Side-chain substitutions in a minibinder designed against a DSBA-like thioredoxin domain

The target was a DSBA-like thioredoxin domain-containing protein from Actinomycetes, with the sequence: MTTAHVEITFDVGCTWSYLAYTRFQRAAARFRAGGGTLDVAFRPFQLDPDASPHGEPKREVHRRHFGADFDHEAAMDEMSALGADLGLVFGHDAVWADSFEAHRLVAAASAQGRGEAMVERLFRAHHGEGLNIGDEAVLRRLAREAGVEWSTGGADELRAELARVRADGSRGVPVFAFSGSRVPLVGDQSEAALDTALRSAARADASA

The starting design was a 73-residue minibinder: MKKEELFELVLKLIEMADKDKPTEEYNKFFKELKKILKKMDLSPSEYLYILQSVRFGSGSYESIYKIVEKYEE

Predicted complex (target, then binder):
């Protein structure tokens, strides 16, 4: 039996997290189809911990942080082009919102064995569908679609985990920390790199 | 400016990043970085990657270096 373990640190609003996670899902599907066992854990990161749960146009957030001359539409169009073979859409009208409750939902989904599906659904909702993932009514709908039972607990634990992730000093998201490797894969990662890392994690487990 | 100095500028800004609000010193270096990046032949996603990295304190050194390698004096 070959078992790989991976810990994925991400934020829902991060375009590079969505792209890399989708590539990971394809590598994971091949790994599992080949008989591999894969255990995935998610760690929360918030790019903008001060974002409002009411949301605002991501275009305006980009302009505020990157400058009035930042071409939001061109950047999203290129992200969509990069993800085209994966079926990804990075729309122009995404809503930037506090991701705390979305991460709390991921923790609940993970406890129910549905973390991977919940994370995909949140990414697609934010990037492709322009839904406000800071809105509880939206999150409850997405939970139902992913087969996840809504939970009201875990906020204090999530705050502690967010603090630990930030204190660990990892420079960015996404981060893929594979069992048996001291060096995580960070940021924009090819599907081939993720596939190699999965196979290496499985070999290290088999040799332990 | 040499590409090594550009890489150091990006890393400096990443280390200076503050989620509450940027300092005056940060804003000065950020403006300088943007002027340099606009003279480079960067794709919109490469530009986004660097800007996101320095504003939110994120981004891999490997990915940043690959983008900075495009710099020509």
């Amino acid at each position: 039996m070959t078992t790989a373990h991976v810990e994925i640190t991400f934020d829902v609003g991060c375009t590079w997290s969505y792209l890399a996670y989708t590539r990971f899902q394809r590598a994971a599907a091949r790994f599992r189809a080949g008989g591999g066992t894969l255990d995935v854990a998610f760690r929360p990161f918030q790019l903008d911990p001060d974002a409002s749960p009411h949301g605002e146009p991501k275009r305006e957030v980009h302009r505020r942080h990157f400058g009035a001359d930042f071409d939001h539409e061109a950047a999203m169009d290129e992200m969509s082009a990069l993800g085209a073979d994966l079926g990804l859409v990075f729309g122009h009208d995404a809503v930037w919102a506090d991701s705390f409750e979305a991460h709390r939902l991921v923790a609940a989904a993970s406890a129910q064995g549905r973390g991977e599906a919940m994370v995909e659904r949140l990414f697609r909702a934010h990037h492709g569908e322009g839904l406000n993932i800071g809105d509880e009514a939206v999150l409850r709908r997405l939970a139902r679609e992913a087969g996840v039972e809504w939970s009201t607990g875990g906020a204090d634990e999530l705050r502690a985990e967010l603090a630990r992730v930030r204190a660990d000093g990892s420079r960015g998201v996404p981060v893929f920390a594979f069992s048996g490797s001291r060096v995580p894969l960070v940021g924009d990662q090819s599907e081939a790199a993720l596939d190699t890392a999965l196979r290496s994690a499985a070999r290290a487990d088999a040799s332990a | 400016m040499k590409k090594e100095e550009l890489f150091e500028l990006v890393l400096k800004l990443i280390e200076m990043a503050d989620k509450d609000k940027p300092t005056e010193e940060y804003n000065k270096f950020f403006k300088e970085l943007k002027k340099i990046l606009k003279k480079m032949d960067l794709s919109p996603s490469e530009y986004l990657y660097i800007l996101q990295s320095v504003r939110f304190g994120s981004g891999s050194y490997e990915s940043i270096y690959k983008i900075v390698e495009k710099y020509e004096e």

Every structure and outcome below reflects how a predictive model saw the interface, and none was measured in a laboratory.

The first variant, Phe56Met in the binder's third helix, was disfavored by the calculation. The phenylalanine had rested against target Leu47, His65 and Phe66, whereas methionine reached only Leu47. A flat ring probably spanned this partly aromatic surface better than a flexible chain could. The starting sequence remained the working design.

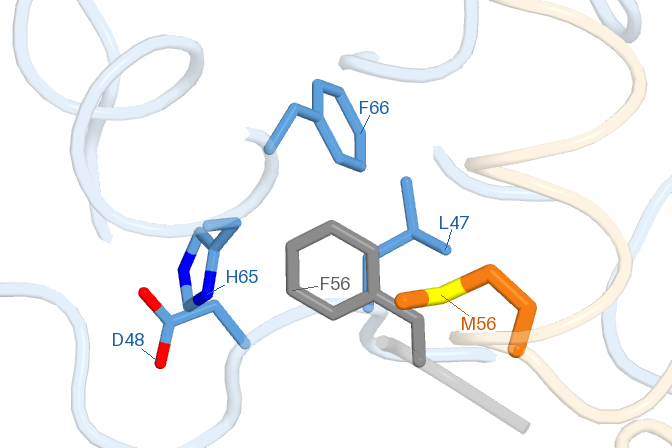
Phe56Met beside target Leu47, Asp48, His65 and Phe66, with the old side chain gray, the new one orange and target residues blue. The close-ups each come from a single predicted structure, whose polar contacts are dashed; the discussion ignores those that don't recur across predictions.

Leu48Tyr, in the same helix, came out ahead in the prediction. Leucine had touched target Phe66, Phe70 and Ala75. Tyrosine kept these partners, extended to Thr15, Met76 and Met79, and hydrogen-bonded to His62, while binder Pro44 lost contact with target Ala75. The ring appeared to fill a largely hydrophobic pocket more completely, with a polar partner available for its hydroxyl. This variant became the working design.

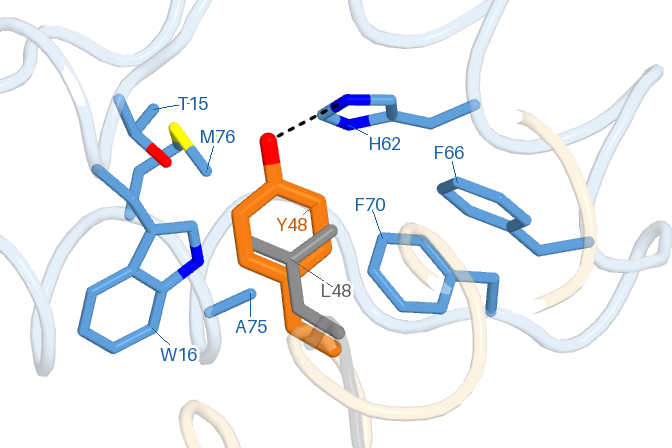
Leu48Tyr among target Thr15, Trp16, His62, Phe66, Phe70, Ala75 and Met76.

Together, Lys19Asn, Pro44Arg, Tyr49Arg and Gly59Lys were predicted to impair binding. Position 19 had no lasting contact in either form. Arg44 gained a salt bridge to target Asp71 and a backbone hydrogen bond to Glu78, and Arg49 lay against target Trp16 as tyrosine had. In the binder's loop, Lys59 touched target Ser170 and Arg171 but lost the backbone hydrogen bond that glycine had made with Arg171. That loss, or the new positive charge beside an arginine, may have outweighed the gains. None of the four was kept.

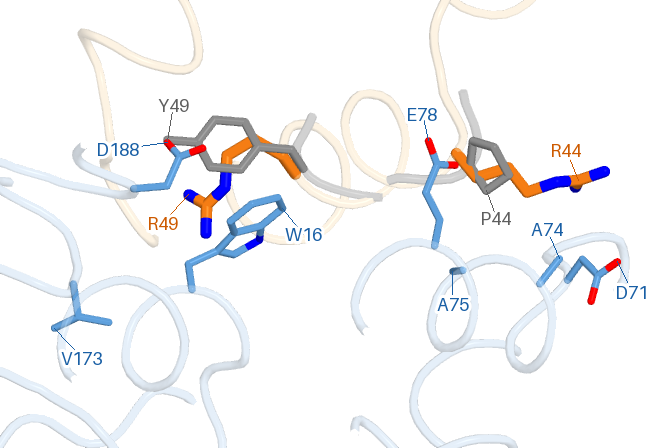
Pro44Arg and Tyr49Arg with target Trp16, Asp71, Ala74, Ala75, Glu78, Val173 and Asp188.

Pro44Ala with Gln52Phe, both in the third helix, was favored by the calculation. Alanine stayed against target Ala74 and Glu78 and added a backbone hydrogen bond to Glu78, plausibly through the amide hydrogen that proline lacks. Gln52 had touched only target Trp16, but phenylalanine also reached Cys14, Leu47 and Phe66, a nonpolar setting suited to a ring. Binder Tyr48 and Tyr49 gained hydrogen bonds to target Thr15 and Asp188, respectively, while binder Arg55 lost its bond to the target His65 backbone. Both substitutions were carried forward, their separate contributions unknown.

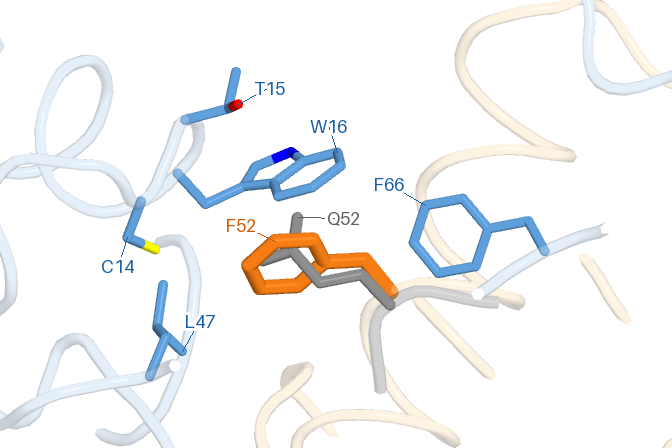
Gln52Phe with target Cys14, Thr15, Trp16, Leu47 and Phe66.

Glu32Lys, in the second helix, left the prediction essentially unchanged. Neither side chain engaged the target consistently, which probably explained why reversing the charge mattered so little. A salt bridge appeared elsewhere, between binder Asp18 and target Arg171, without evident benefit. The working design stayed as it was.

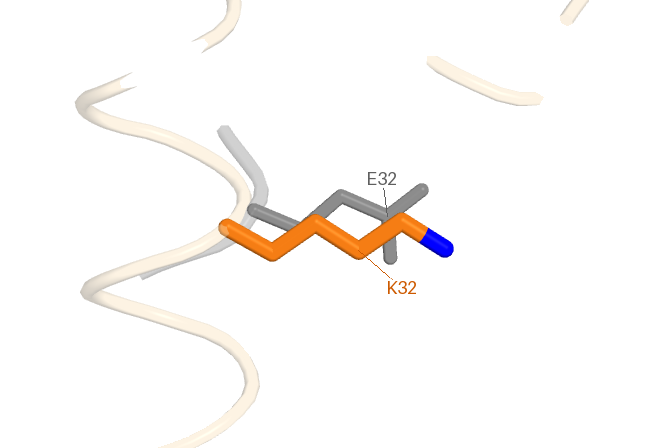
Glu32Lys, with no target residue near enough to be drawn.

The variant combining Phe30Leu, Leu51Trp, Phe56Leu and Ser60Phe came out behind in the prediction. Phe60, in the loop, spread across target residues Arg171 to Val175 as well as Val186 and Gly187, far more surface than serine had reached. However, Leu30 lost a faint contact with target His65 and Phe66, Trp51 lost target Phe70, and Leu56 gave up target Phe66 and only grazed Leu47. The larger loop contact apparently could not offset these losses around the target's aromatic patch, and the variant was dropped.

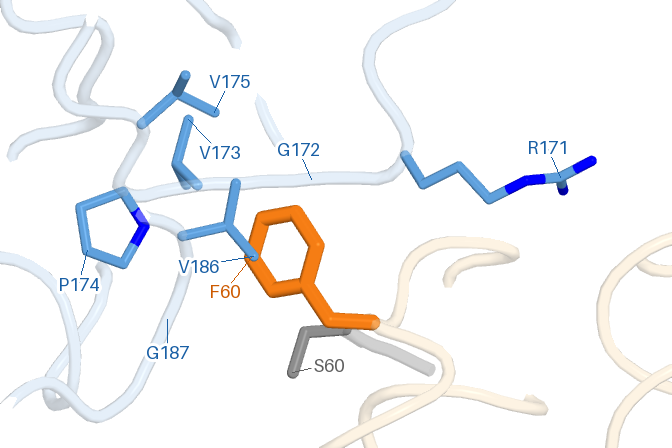
Ser60Phe, with the old binder laid onto the new pose, beside target Arg171 to Val175, Val186 and Gly187.

Val10Ile, Ser45Ala, Ser58Asn and Ser63Thr made no appreciable difference to the calculation. Position 10 lay outside the interface, and Thr63 preserved serine's hydrogen bond to target Asp188. Ala45 gave up a side-chain hydrogen bond to target Glu78 but kept the backbone one. Asn58 stayed against target Gly172 and added hydrogen bonds to the backbone of Arg171 and Val173. These changes may have canceled out or each been minor, and none was adopted.

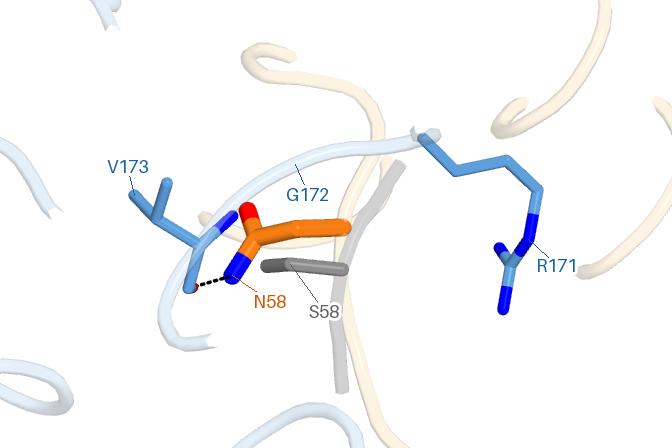
Ser58Asn with target Arg171, Gly172 and Val173.

Tyr48Met was predicted to impair binding. Methionine still touched target Phe66, Phe70, Ala75, Met76 and Met79, but lost Trp16 and the hydrogen bonds to Thr15 and His62. Like the original leucine, it offered hydrophobic contact with neither a ring nor a hydroxyl, suggesting that the pocket rewarded one or both of those features. Tyrosine was retained.

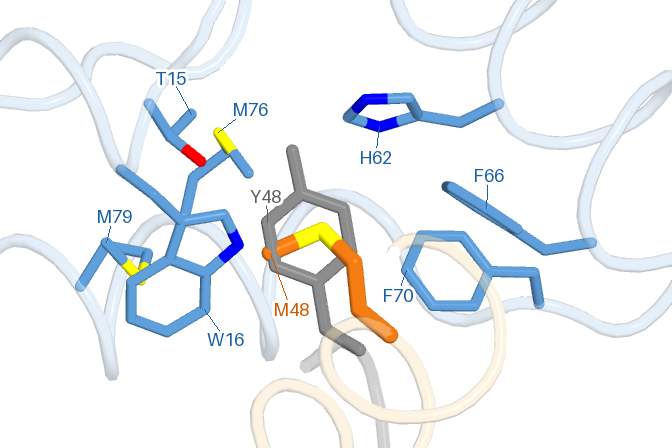
Tyr48Met among target Thr15, Trp16, His62, Phe66, Phe70, Met76 and Met79.

With Ser60Asp and Ser63Thr, the prediction stayed about level. Aspartate, like serine, only brushed the target stretch from Val186 to Gln189. Thr63, in the fourth helix, this time lost the hydrogen bond to target Asp188, and the bonds from binder Tyr48 to target Thr15 and from binder Tyr49 to target Asp188 also disappeared. These polar contacts therefore seemed dispensable. The working design was unchanged.

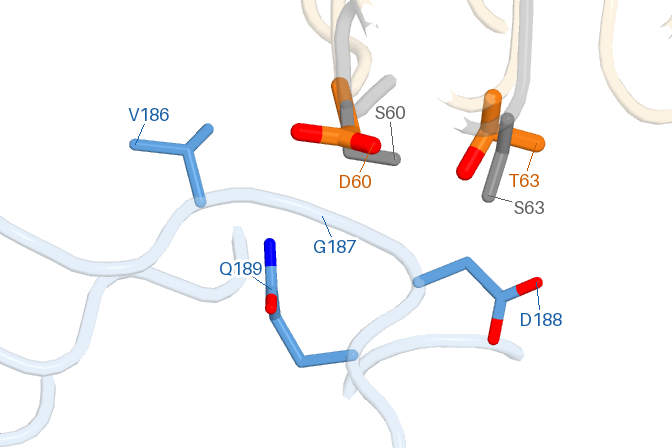
Ser60Asp and Ser63Thr with target Val186, Gly187, Asp188 and Gln189.

The calculation favored the combination of Asp18Lys, Tyr49Phe, Ser58Asn and Ser60Asp. Lys18, in the first helix, came into marginal contact with target Ser170 and Arg171. Phe49 stayed against target Trp16 while leaving Asp188. Asn58 reached beyond target Gly172 to Leu47 and Val173, hydrogen-bonding to the Val173 backbone, and Asp60 settled against target Val186 and Gly187. Elsewhere, binder Phe52 reached target Trp96, binder Lys34 formed a salt bridge with target Asp69, and binder Arg55 regained its bond to the target His65 backbone. A closer fit of the loop may have helped, but Asn58 and Asp60 had each appeared in a neutral variant, so no single substitution could be credited. All four entered the working design.

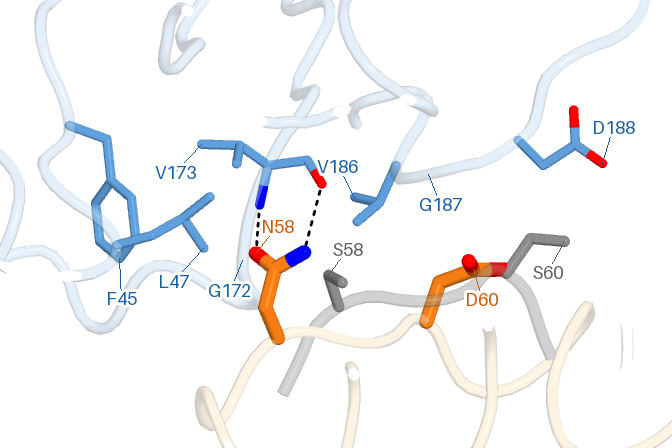
Ser58Asn and Ser60Asp with target Phe45, Leu47, Gly172, Val173 and Val186 to Asp188.

Phe49Trp, Leu51Phe, Arg55Glu and Asp60Glu together came out far behind in the prediction. Trp49 and Phe51 kept the partners of the residues they replaced, and Glu60 lost target Val186. Glu55 hydrogen-bonded to the side chain of target His65 instead of its backbone, whose carbonyl can accept a bond from arginine but not from a carboxylate. Binder Phe52 also lost target Phe66 and Trp96, and binder Phe56 lost target His65. The bulkier side chains or the charge reversal may have unsettled this aromatic cluster. The variant was discarded.

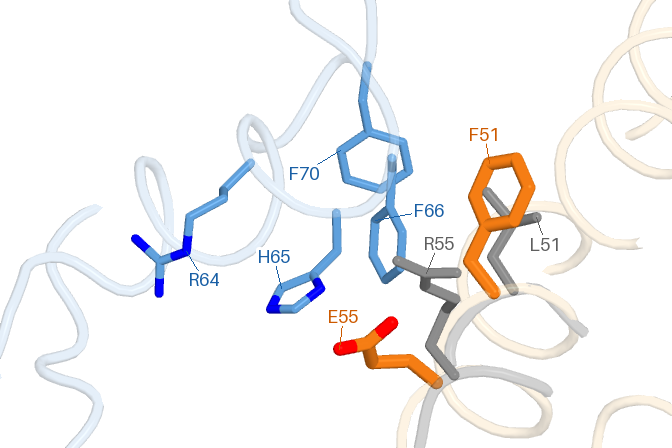
Arg55Glu and Leu51Phe with target Arg64, His65, Phe66 and Phe70.

Lys18His, Tyr48Gln, Phe49Trp and Gly59Asp were, as a set, strongly disfavored by the calculation. His18 and Asp59 made only glancing contacts, and Trp49 extended from target Trp16 to Gly187 and Asp188. Gln48 hydrogen-bonded to the target Ala75 backbone but no longer reached His62, Phe66 or Met76. The loss of tyrosine was a likely contributor, given the methionine result. Tryptophan at position 49 was also suspect, since in both variants that carried it binder Phe52 lost target Phe66 and Trp96. Nothing was carried forward.

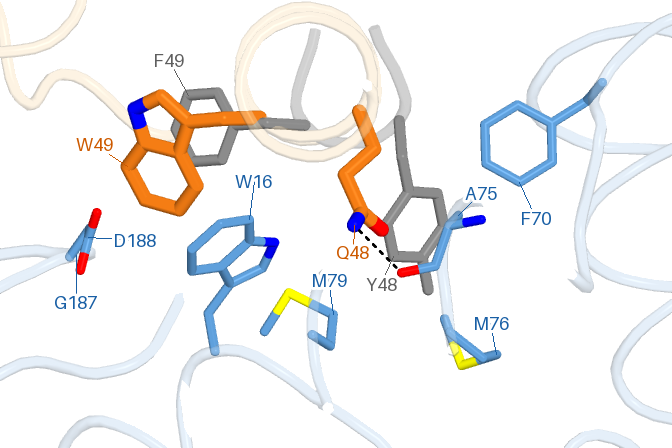
Tyr48Gln and Phe49Trp with target Trp16, Phe70, Ala75, Met76, Met79, Gly187 and Asp188.

Lys2Thr, Lys12Glu, Ser45Ala and Tyr65Lys had little effect on predicted binding. Binder positions 2, 12 and 65 made no persistent contact before or after. Ala45 remained against target Glu78 without the backbone hydrogen bond, again suggesting that serine was not essential there. The working design was kept.

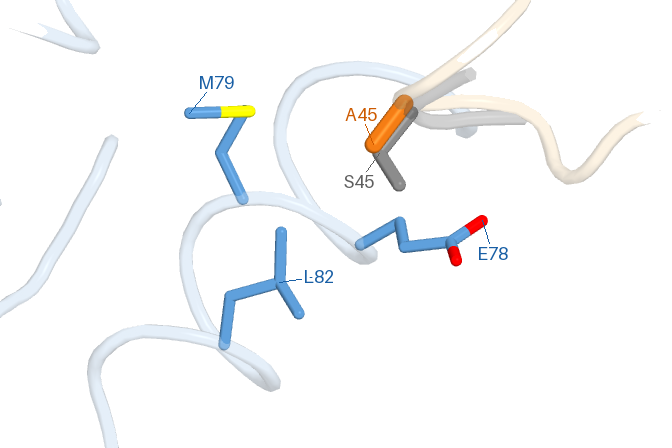
Ser45Ala with target Glu78, Met79 and Leu82.

Ile50Val with Tyr61Glu was neutral in the calculation. Neither position held a contact with the target. Binder Tyr61 had hydrogen-bonded to target Arg171 in the starting design but had since lost that contact, so its replacement presumably cost little. The pair was not adopted.

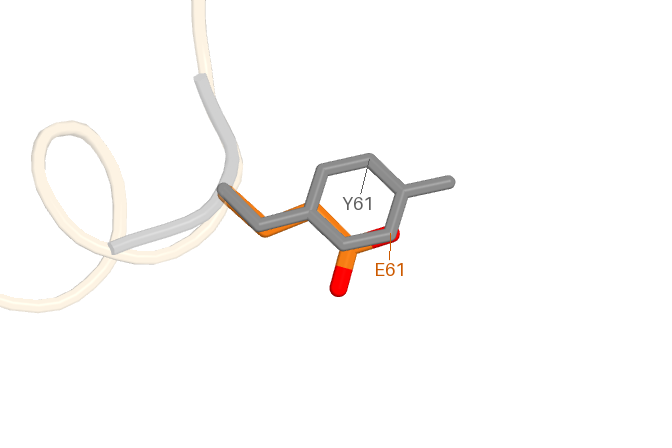
Tyr61Glu, with no target residue within drawing range.

Lys38Trp with Phe56Met was predicted to impair binding severely. Trp38, in the second helix, forfeited lysine's salt bridge to target Asp69 and found no replacement. Phe56 had by then touched target Leu47, His65, Phe66 and Trp96, of which methionine retained only His65. This agreed with the earlier result for Phe56Met alone, although the share due to the lost salt bridge could not be separated. Both substitutions were rejected.

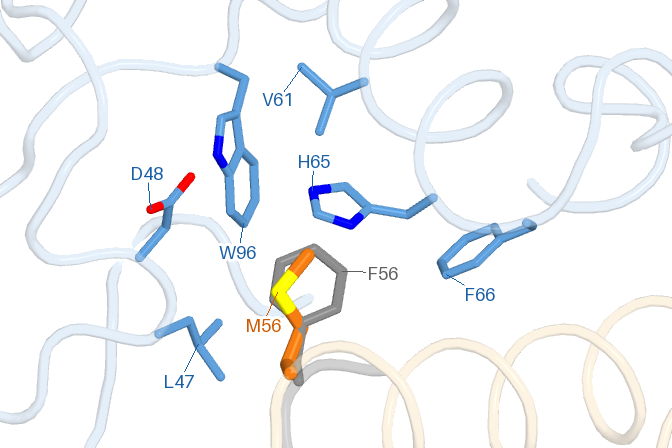
Phe56Met with target Leu47, Asp48, Val61, His65, Phe66 and Trp96.

The best design overall carried Asp18Lys, Pro44Ala, Leu48Tyr, Tyr49Phe, Gln52Phe, Ser58Asn and Ser60Asp. It came out far ahead of the starting design in the prediction, with a confidently modelled interface, and had the sequence: MKKEELFELVLKLIEMAKKDKPTEEYNKFFKELKKILKKMDLSASEYYFILFSVRFGNGDYESIYKIVEKYEE

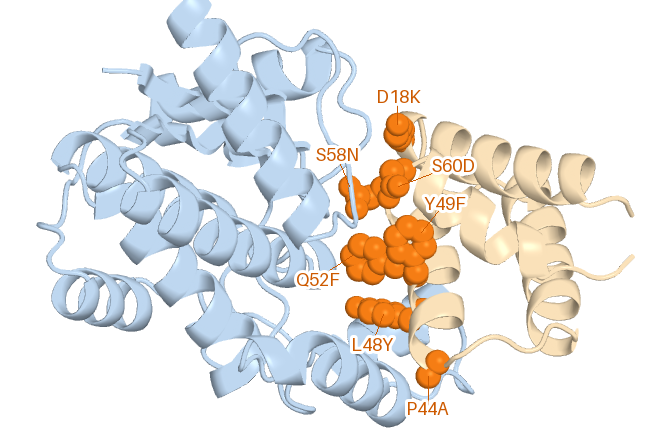
The whole final complex, with the target pale blue, the binder pale orange and the side chains that differ from the start as orange spheres.

The predictions favored a binder whose third helix set aromatic side chains against the target's hydrophobic surface around Phe66. The clearest preferences, each tested alone, were for tyrosine at binder position 48, filling the pocket beside target Phe70, Met76 and Met79 and hydrogen-bonding to His62, and for phenylalanine at position 56, against target Leu47, His65, Phe66 and Trp96. Evidence from combined substitutions supported phenylalanine at positions 49 and 52 beside target Trp16, leucine at 51 against target Phe66 and Phe70, and alanine at 44 beside target Glu78. Around this core, the favored design placed Arg55 at the target His65 backbone, Lys34 and Lys38 at target Asp69, Asn58 at the target Val173 backbone and Asp60 against target Val186 and Gly187.

The calculations argued against nonaromatic side chains at binder positions 48 and 56. Less certainly, they argued against tryptophan at 49, larger residues at 51, an acid at 55, charged replacements for Gly59 and the loss of Lys38. Most substitutions away from the interface appeared to matter little, and new peripheral contacts did not rescue variants in which the aromatic core had lost its own.